Q: The target is Protein ApaG from Erwinia tasmaniensis: MNDTPRVCVQVQSAYIESQSAPEEERYVFAYAVTIRNVGRIAVQLIGRYWLITNGNGRETEVQGEGVVGEQPHIEPGGEYQYTSGAVLETPIGTMQGHYQMIDADSENFRVEIPVFRLAIATHIH

The starting binder is an antibody Fv: VH: QVQLQESGPGLVKPSQTLSLTCSFSGFSYKDSEMGIGWIRQPSGKGLEWLAHIRWTDLEIYNPSLKSRLTISKDTSKNQVSLKITSVTAADTAVYFCARIIGDGHYADSWGQGTLVTVSS VL: DIQMTQSTSSLSASVGDRVTITCRASQSFLNRLNWYQQKPGKAVKLLIYWTSKLHSGVPSRFSGSGSGTDYTLTISSLQQEDFATYFCQQQDFLLLTFGQGTKLEIK

A model of the two together, with the target as the first chain:
Amino acid sequence: MNDTPRVCVQVQSAYIESQSAPEEERYVFAYAVTIRNVGRIAVQLIGRYWLITNGNGRETEVQGEGVVGEQPHIEPGGEYQYTSGAVLETPIGTMQGHYQMIDADSENFRVEIPVFRLAIATHIH
Amino acid sequence: QVQLQESGPGLVKPSQTLSLTCSFSGFSYKDSEMGIGWIRQPSGKGLEWLAHIRWTDLEIYNPSLKSRLTISKDTSKNQVSLKITSVTAADTAVYFCARIIGDGHYADSWGQGTLVTVSS
Amino acid sequence: DIQMTQSTSSLSASVGDRVTITCRASQSFLNRLNWYQQKPGKAVKLLIYWTSKLHSGVPSRFSGSGSGTDYTLTISSLQQEDFATYFCQQQDFLLLTFGQGTKLEIK
């Protein structure tokens, strides 16, 4: 369908040394998300799903309504940014998932969040 | 509808542990990346954020005070507690609890504050 | 760490004046800065979030603007009840960082 909504997701992450305690296997990361509506139809974010994988392979799932206490409407050409945090048992791991969205025509759709790494060294993309 | 109320000892002796409790109502703690945080204000001075904790148990502390702070929650009672160890006169302040939106984005609802005095 | 500086600690103005309070961040982070009002004996009140969004119940005479490292809170026509201390605050990743405050005194 050529008229489907188009939404791009970018994530930047950082290790937060001041909040971490490696001796207790506690590694705190922040991730900043930019959600950009590059289509022609307004969209609303209504839910999120995260799969968080530690360096030892242990998985944690997070699911909920909205993000950061909101279900934002994002107009064509607009964007929405937020920051949140995750704690890992290891100095490296990954996150991936999707947002559940609804468009201006009340059609549900998902926006995939491609896997990204949480690591002591952070790269901006 | 969001309400927060601080409870504390009023007076604490130096070197002891200060314990504070925030009771809250009017929102669902489990539905969001919302949190409850503690901010203090010494007399005649500015605001200093101390710590916050969110539904997923992510605890974030002011780095300059981290070694003395412990934040915890009791979701069955709708309460968040803060402990500050080894208090001195410098810890005399009004202590506020507040709802923190988005892991430190902003504090949208505040309690009235409770005065804690550290004195022998 | 991001530090927030409010260069003016105290400001005097008259009812009806346009007042501008400034805040500078030591570095830019998401362009999301918040403003709070504190009156003696009252709870702290959120005024502006994410630079320019007016919080529910806040009078329209309050507005915010800025980008990068420089931000302003503007009161378009000062009222008697606007006597207070105003704080800016920005996120430093997961941390909250407040400015030192600007006390607004009404002549």
């Amino acid at each position: 369908m050529n008229d489907t909504p188009r939404v791009c997701v970018q994530v930047q992450s950082a290790y937060i040394e001041s909040q971490s305690a490696p001796e207790e296997e506690r590694y705190v990361f922040a991730y900043a998300v930019t959600i950009r509506n590059v289509g022609r139809i307004a969209v609303q974010l209504i839910g999120r799903y995260w799969l968080i994988t530690n360096g030892n392979g242990r998985e944690t799932e997070v699911q909920g309504e909205g993000v950061v206490g909101e279900q934002p409407h994002i107009e064509p050409g607009g964007e929405y940014q937020y920051t949140s945090g995750a704690v890992l048992e290891t100095p490296i791991g990954t996150m991936q998932g999707h947002y559940q969205m609804i468009d201006a025509d009340s059609e549900n759709f998902r926006v995939e969040i491609p896997v990204f790494r949480l690591a002591i060294a952070t790269h901006i993309h | 509808q969001v309400q927060l109320q601080e409870s504390g000892p009023g007076l604490v002796k130096p070197s002891q542990t200060l314990s504070l409790t925030c009771s809250f109502s009017g929102f669902s703690y489990k539905d969001s990346e919302m949190g409850i945080g503690w901010i203090r204000q010494p007399s005649g001075k500015g605001l200093e954020w101390l710590a916050h904790i969110r539904w997923t148990d992510l605890e974030i502390y002011n780095p300059s005070l981290k070694s003395r702070l412990t934040i915890s929650k009791d979701t069955s009672k709708n309460q968040v507690s803060l402990k500050i160890t080894s208090v001195t006169a410098a810890d005399t302040a009004v202590y506020f609890c507040a709802r923190i939106i988005g892991d430190g984005h902003y504090a949208d609802s505040w309690g009235q504050g409770t005065l804690v005095t550290v004195s022998s | 760490d991001i530090q927030m500086t409010q260069s003016t600690s105290s400001l005097s103005a008259s009812v009806g004046d346009r007042v501008t309070i400034t805040c500078r961040a030591s570095q830019s982070f998401l362009n999301r800065l918040n403003w709070y009002q504190q009156k003696p004996g009252k709870a702290v009140k959120l005024l502006i979030y994410w630079t320019s969004k007016l919080h529910s119940g806040v009078p329209s005479r309050f507005s915010g603007s800025g980008s990068g490292t420089d931000y302003t809170l503007t009161i378009s026509s000062l009222q008697q009840e606007d006597f207070a201390t105003y704080f800016c605050q920005q996120q430093d990743f997961l941390l909250l960082t407040f400015g030192q405050g600007t006390k607004l005194e009404i002549k």

Where do they meet?

A: Mostly along the target's strands. Structures and binding effects here are all predicted from modelled interfaces, not measured. Numbering runs sequentially along each chain.

Light-chain CDR3 covers target I16 and A30, while heavy-chain CDR3 hydrogen-bonds along target T83 to G85. Heavy-chain CDR1 reaches target R48 and V68, and heavy-chain CDR2 and nearby framework meet target S18 and Q19.

Q: True or false: heavy-chain I60S with light-chain L94N would favor binding over the start.

A: False; it is predicted to strongly disfavor binding. Heavy-chain I60 in CDR2 rests against target Q19, and light-chain L94 in CDR3 against target A30, S84 and G85. Polar replacements may weaken that packing, but the variant has no reliable pose to show it. The start remains the current lead.

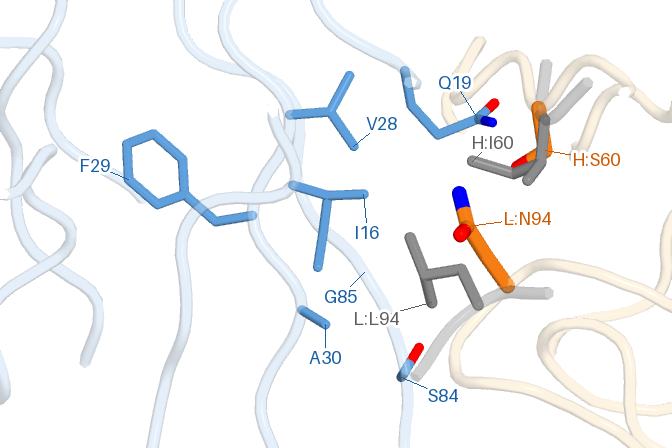
Light-chain L94N and heavy-chain I60S near target Q19, A30 and S84, with old side chains gray, new ones orange and target residues blue. Dashes in these pictures mark polar contacts in a single prediction; some don't hold up in repeat predictions, and the text doesn't count them.

Q: Would you expect heavy-chain R54Y with light-chain L94W to destabilise the complex?

A: Yes, the prediction is a large destabilisation. Heavy-chain R54 in CDR2 only grazes target S84, whereas light-chain L94 sits against it. Tryptophan may be too bulky there, though the new pose is uncertain and either replacement could be responsible. Neither is kept.

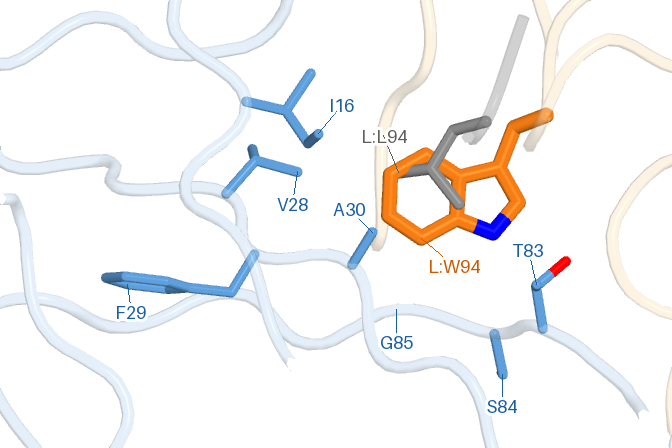
Light-chain L94W beside target A30, S84 and G85.

Q: Does heavy-chain D103T with light-chain L95Y reduce binding?

A: Yes, predicted binding falls sharply, so the start stays. Both sit in CDR3 loops: heavy-chain D103 hydrogen-bonds to target S84 and the G85 backbone, while light-chain L95 brushes target Q19. Lost hydrogen bonds or crowding by tyrosine are possible causes, but no dependable pose emerges to distinguish them.

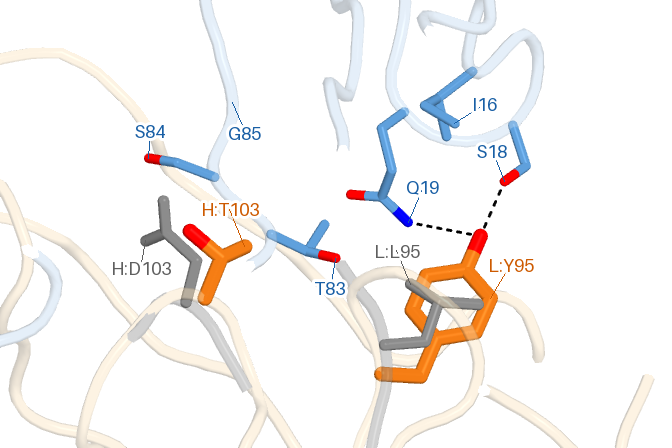
Heavy-chain D103T and light-chain L95Y with target Q19, S84 and G85.

Q: True or false: light-chain F93W would favor binding.

A: True, by a large predicted margin. In light-chain CDR3, phenylalanine covers target I16 and A30. Tryptophan keeps those contacts and extends to target A14, Y31 and A32, so its broader ring probably buries more of this largely nonpolar patch. Light-chain Q91 also gains a hydrogen bond to target T83. This becomes the current lead.

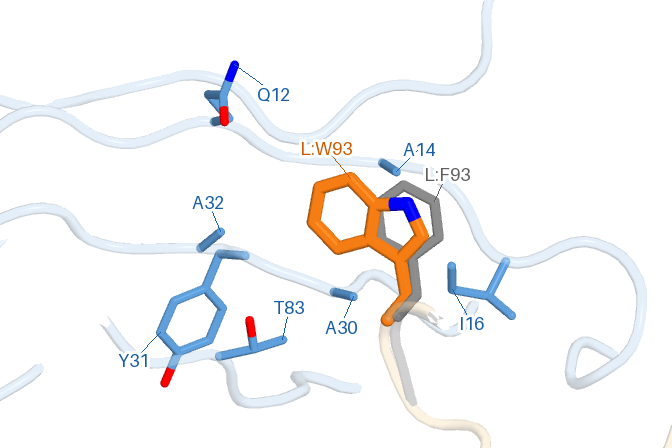
Light-chain F93W with target A14, I16, A30, Y31 and A32.

Q: Would you expect heavy-chain E33T with light-chain L95E to destabilise the complex?

A: No, predicted stability stays about the same. In CDR1, heavy-chain T33 gives up glutamate's salt bridge to target R48, but hydrogen-bonds to the target backbone at G69 as well as V68. Light-chain E95 hydrogen-bonds to target S18 and Q19, where leucine made little contact. Gains and losses may cancel, and the lead is unchanged.

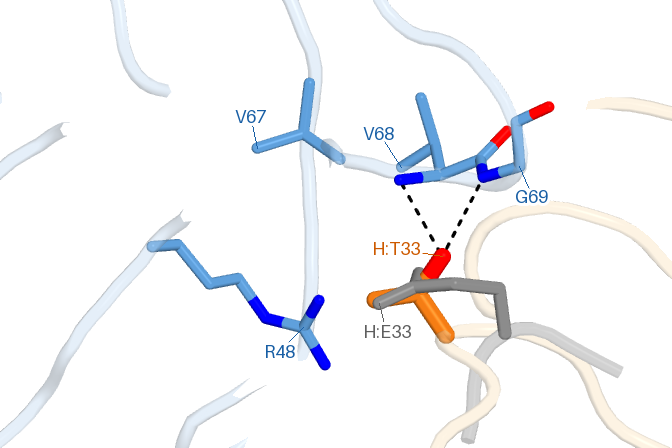
Heavy-chain E33T near target R48, V68 and G69.

Q: Does heavy-chain I101F with light-chain L94T reduce binding?

A: Yes, modelled binding drops steeply, and the pair is discarded. Heavy-chain I101 in CDR3 only skims target V68, while light-chain L94 lies against target A30 and S84. The variant cannot be placed with confidence. Asparagine, tryptophan and threonine have now all fared poorly at light-chain 94, suggesting that leucine fits well, although each came with another replacement.

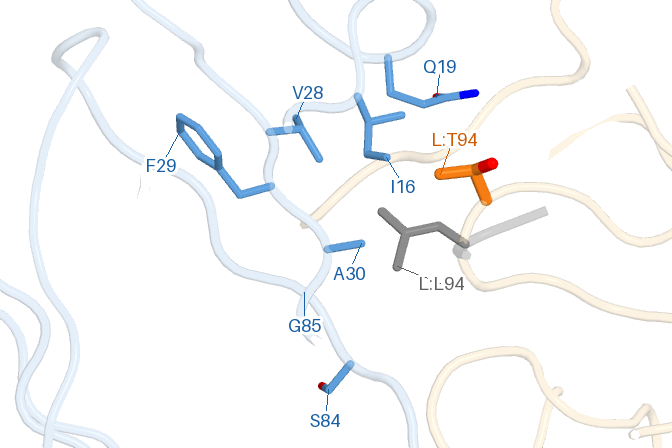
Light-chain L94T beside target A30, S84 and G85.

Q: True or false: relative to the current lead, heavy-chain D103S with light-chain Q91E would favor binding.

A: True, the prediction improves, and both are carried forward. Heavy-chain 103 leaves target S84 and G85, and as serine it hydrogen-bonds to target E70 and touches Y80. A small neutral side chain plausibly suits that acidic neighbour better than aspartate would. Light-chain E91 in CDR3 keeps the hydrogen bond to target T83 and adds packing there. Heavy-chain H105 loses its bond to that residue's backbone. The step doesn't show which replacement matters more.

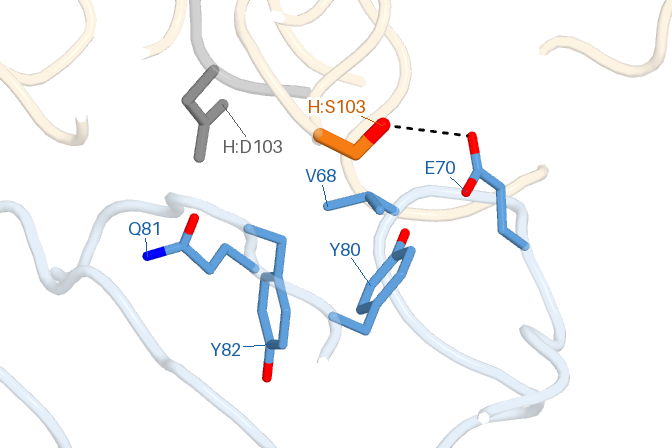
Heavy-chain D103S near target E70 and Y80, with the old binder laid onto the new pose.

Q: Would you expect heavy-chain E33K with light-chain R32D to destabilise the complex?

A: Yes, severe destabilisation is predicted, so the lead stands. Both replacements reverse a CDR1 charge. In the lead, heavy-chain E33 touches target V68 and hydrogen-bonds to S84, and light-chain R32 bonds to the target Q81 backbone. Lysine might be repelled by nearby target R48, but without a trustworthy pose that remains a guess.

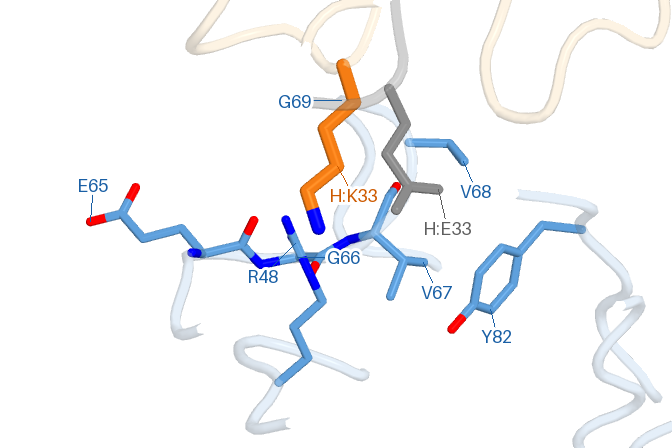
Heavy-chain E33K near target R48 and V68, with the variant laid onto the earlier design's pose.

Q: Does heavy-chain D31S with light-chain W93S reduce binding?

A: Yes, computed binding is much weaker, and neither is kept. Light-chain W93 spans target Q12 to A14, I16 and A30 to A32, whereas serine reaches only I16. Light-chain E91 also loses its hydrogen bond to target T83. Heavy-chain 31 in CDR1 grazes target G69 either way, so the missing ring is the likelier cause.

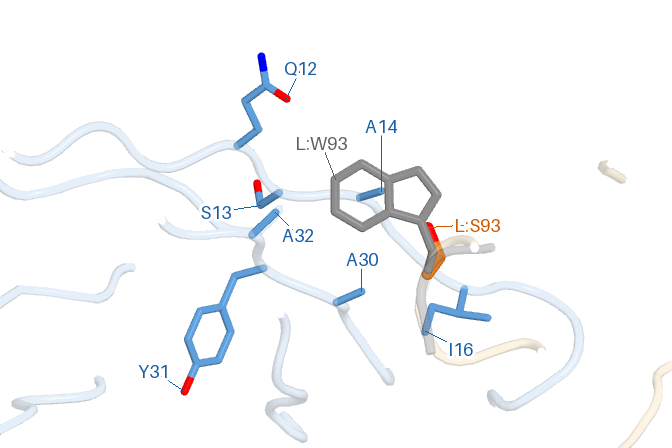
Light-chain W93S with target Q12 to A14, I16 and A30 to A32.

Q: True or false: heavy-chain W55Y/G102L would favor binding.

A: True, predicted binding improves, making this the current lead. In CDR3, heavy-chain G102 only brushes target V68, Y82 and T83, while leucine settles against V68, a natural hydrophobic partner. In CDR2, heavy-chain 55 goes from no lasting contact to a faint one with target R48. Heavy-chain L58 also picks up target V87. The added packing may explain the gain, but neither replacement is tested alone.

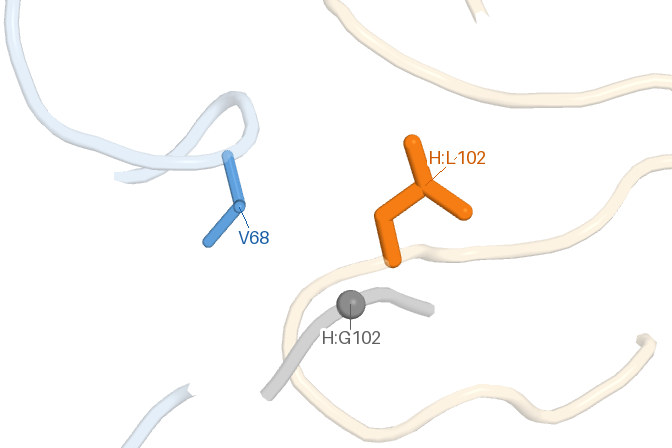
Heavy-chain G102L beside target V68.

Q: Would you expect heavy-chain Y106P to destabilise the complex?

A: Yes, the modelled complex is far less stable, so tyrosine stays. Neither residue makes steady contact with the target, and the small shifts elsewhere don't readily explain such a loss. Proline restricts the backbone and removes an aromatic ring, which could disturb the shape of heavy-chain CDR3.

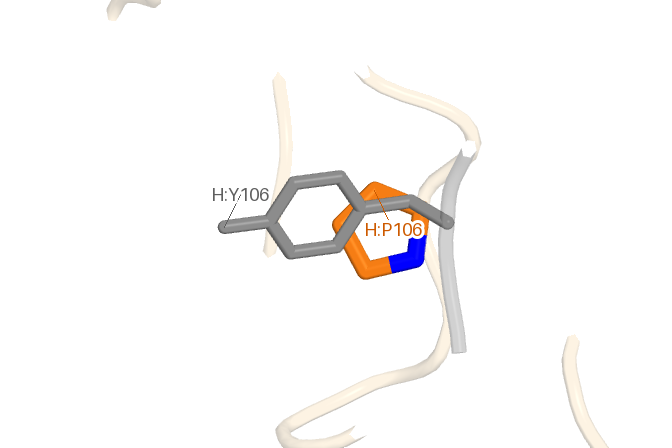
Heavy-chain Y106P, with no target residue close enough to be drawn.

Q: Does heavy-chain I60M/Y61E reduce binding?

A: Yes, it is predicted to, and the lead is retained. Both CDR2 positions keep their contacts with target Q19, 60 through packing and 61 through a backbone hydrogen bond. However, neighbouring heavy-chain L58 loses target V28 and V87, so the cost may be indirect.

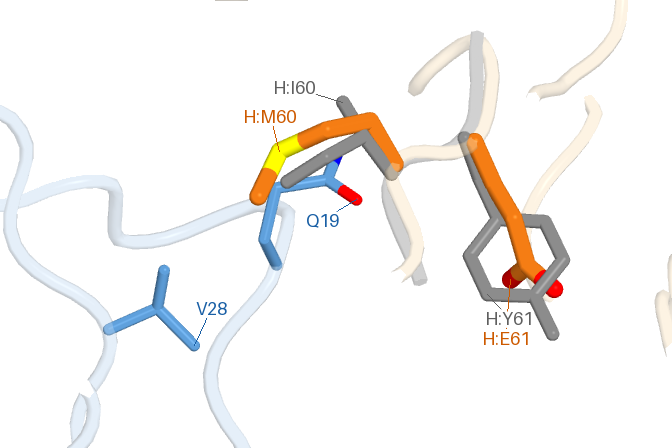
Heavy-chain I60M/Y61E near target Q19 and V28.

Q: True or false: heavy-chain L58V/Y61Q would favor binding.

A: False; binding is expected to be far weaker, and both are dropped. Heavy-chain L58 lies across target V28, G85 and V87, while the shorter valine holds none of them. Heavy-chain Q61 keeps the backbone bond to target Q19, though heavy-chain K66 loses its packing there. Lost reach is a plausible cause, but both steps that remove heavy-chain Y61 fare poorly, so its ring may matter too.

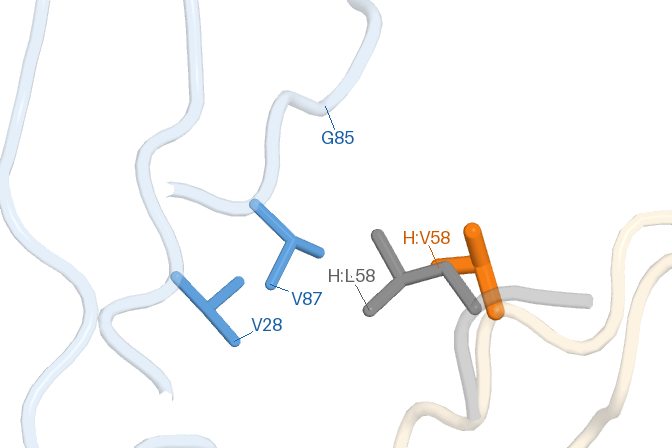
Heavy-chain L58V with target V28, G85 and V87.

Q: Would you expect light-chain R32S to destabilise the complex?

A: No, computed stability roughly holds. Serine gives up arginine's packing and hydrogen bond with target Q81, while light-chain W50 in CDR2 shifts from target Y80 to Q81, perhaps compensating. The arginine seems dispensable, but with no clear gain the lead keeps it.

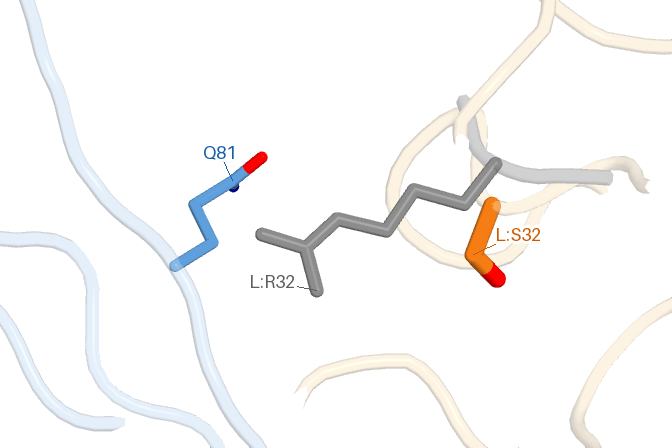
Light-chain R32S beside target Q81.

Q: Which design comes out best overall?

A: The one carrying heavy-chain W55Y/G102L/D103S and light-chain Q91E/F93W. Its interface is modelled with confidence, and its predicted binding is far better than the start's.

Its sequence is: VH: QVQLQESGPGLVKPSQTLSLTCSFSGFSYKDSEMGIGWIRQPSGKGLEWLAHIRYTDLEIYNPSLKSRLTISKDTSKNQVSLKITSVTAADTAVYFCARIILSGHYADSWGQGTLVTVSS VL: DIQMTQSTSSLSASVGDRVTITCRASQSFLNRLNWYQQKPGKAVKLLIYWTSKLHSGVPSRFSGSGSGTDYTLTISSLQQEDFATYFCQQEDWLLLTFGQGTKLEIK

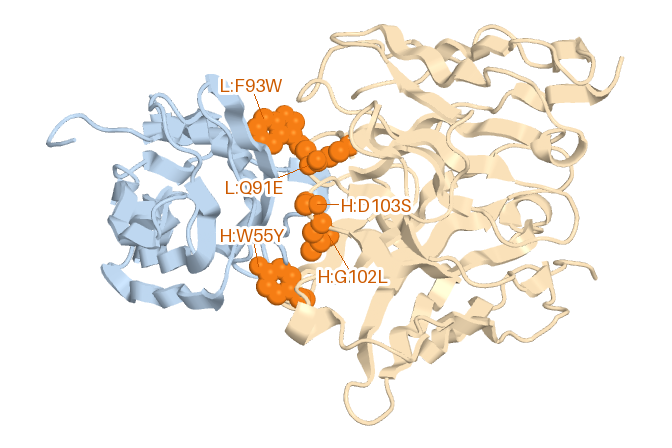
The whole final complex, with the target pale blue, the binder pale orange and side chains that differ from the start as orange spheres.

Q: What does this target want from a binder?

A: The predictions most clearly favor a broad aromatic side chain, tryptophan, at light-chain 93, over target A14, I16 and A30 to A32. With less certainty, since the evidence comes from paired replacements, they favor leucines at light-chain 94 against target A30 and S84, at heavy-chain 58 against target V28 and V87, and at heavy-chain 102 against target V68.

Around that packing, the favored design places hydrogen-bonding groups: heavy-chain S103 for target E70, light-chain E91 for target T83, and heavy-chain E33 for target R48 and the backbone of V68 and G69.

The predictions argue against proline at heavy-chain 106. They also suggest avoiding smaller side chains at light-chain 93 or heavy-chain 58, polar or very bulky ones at light-chain 94, loss of heavy-chain Y61, and the combined charge reversal at heavy-chain 33 and light-chain 32.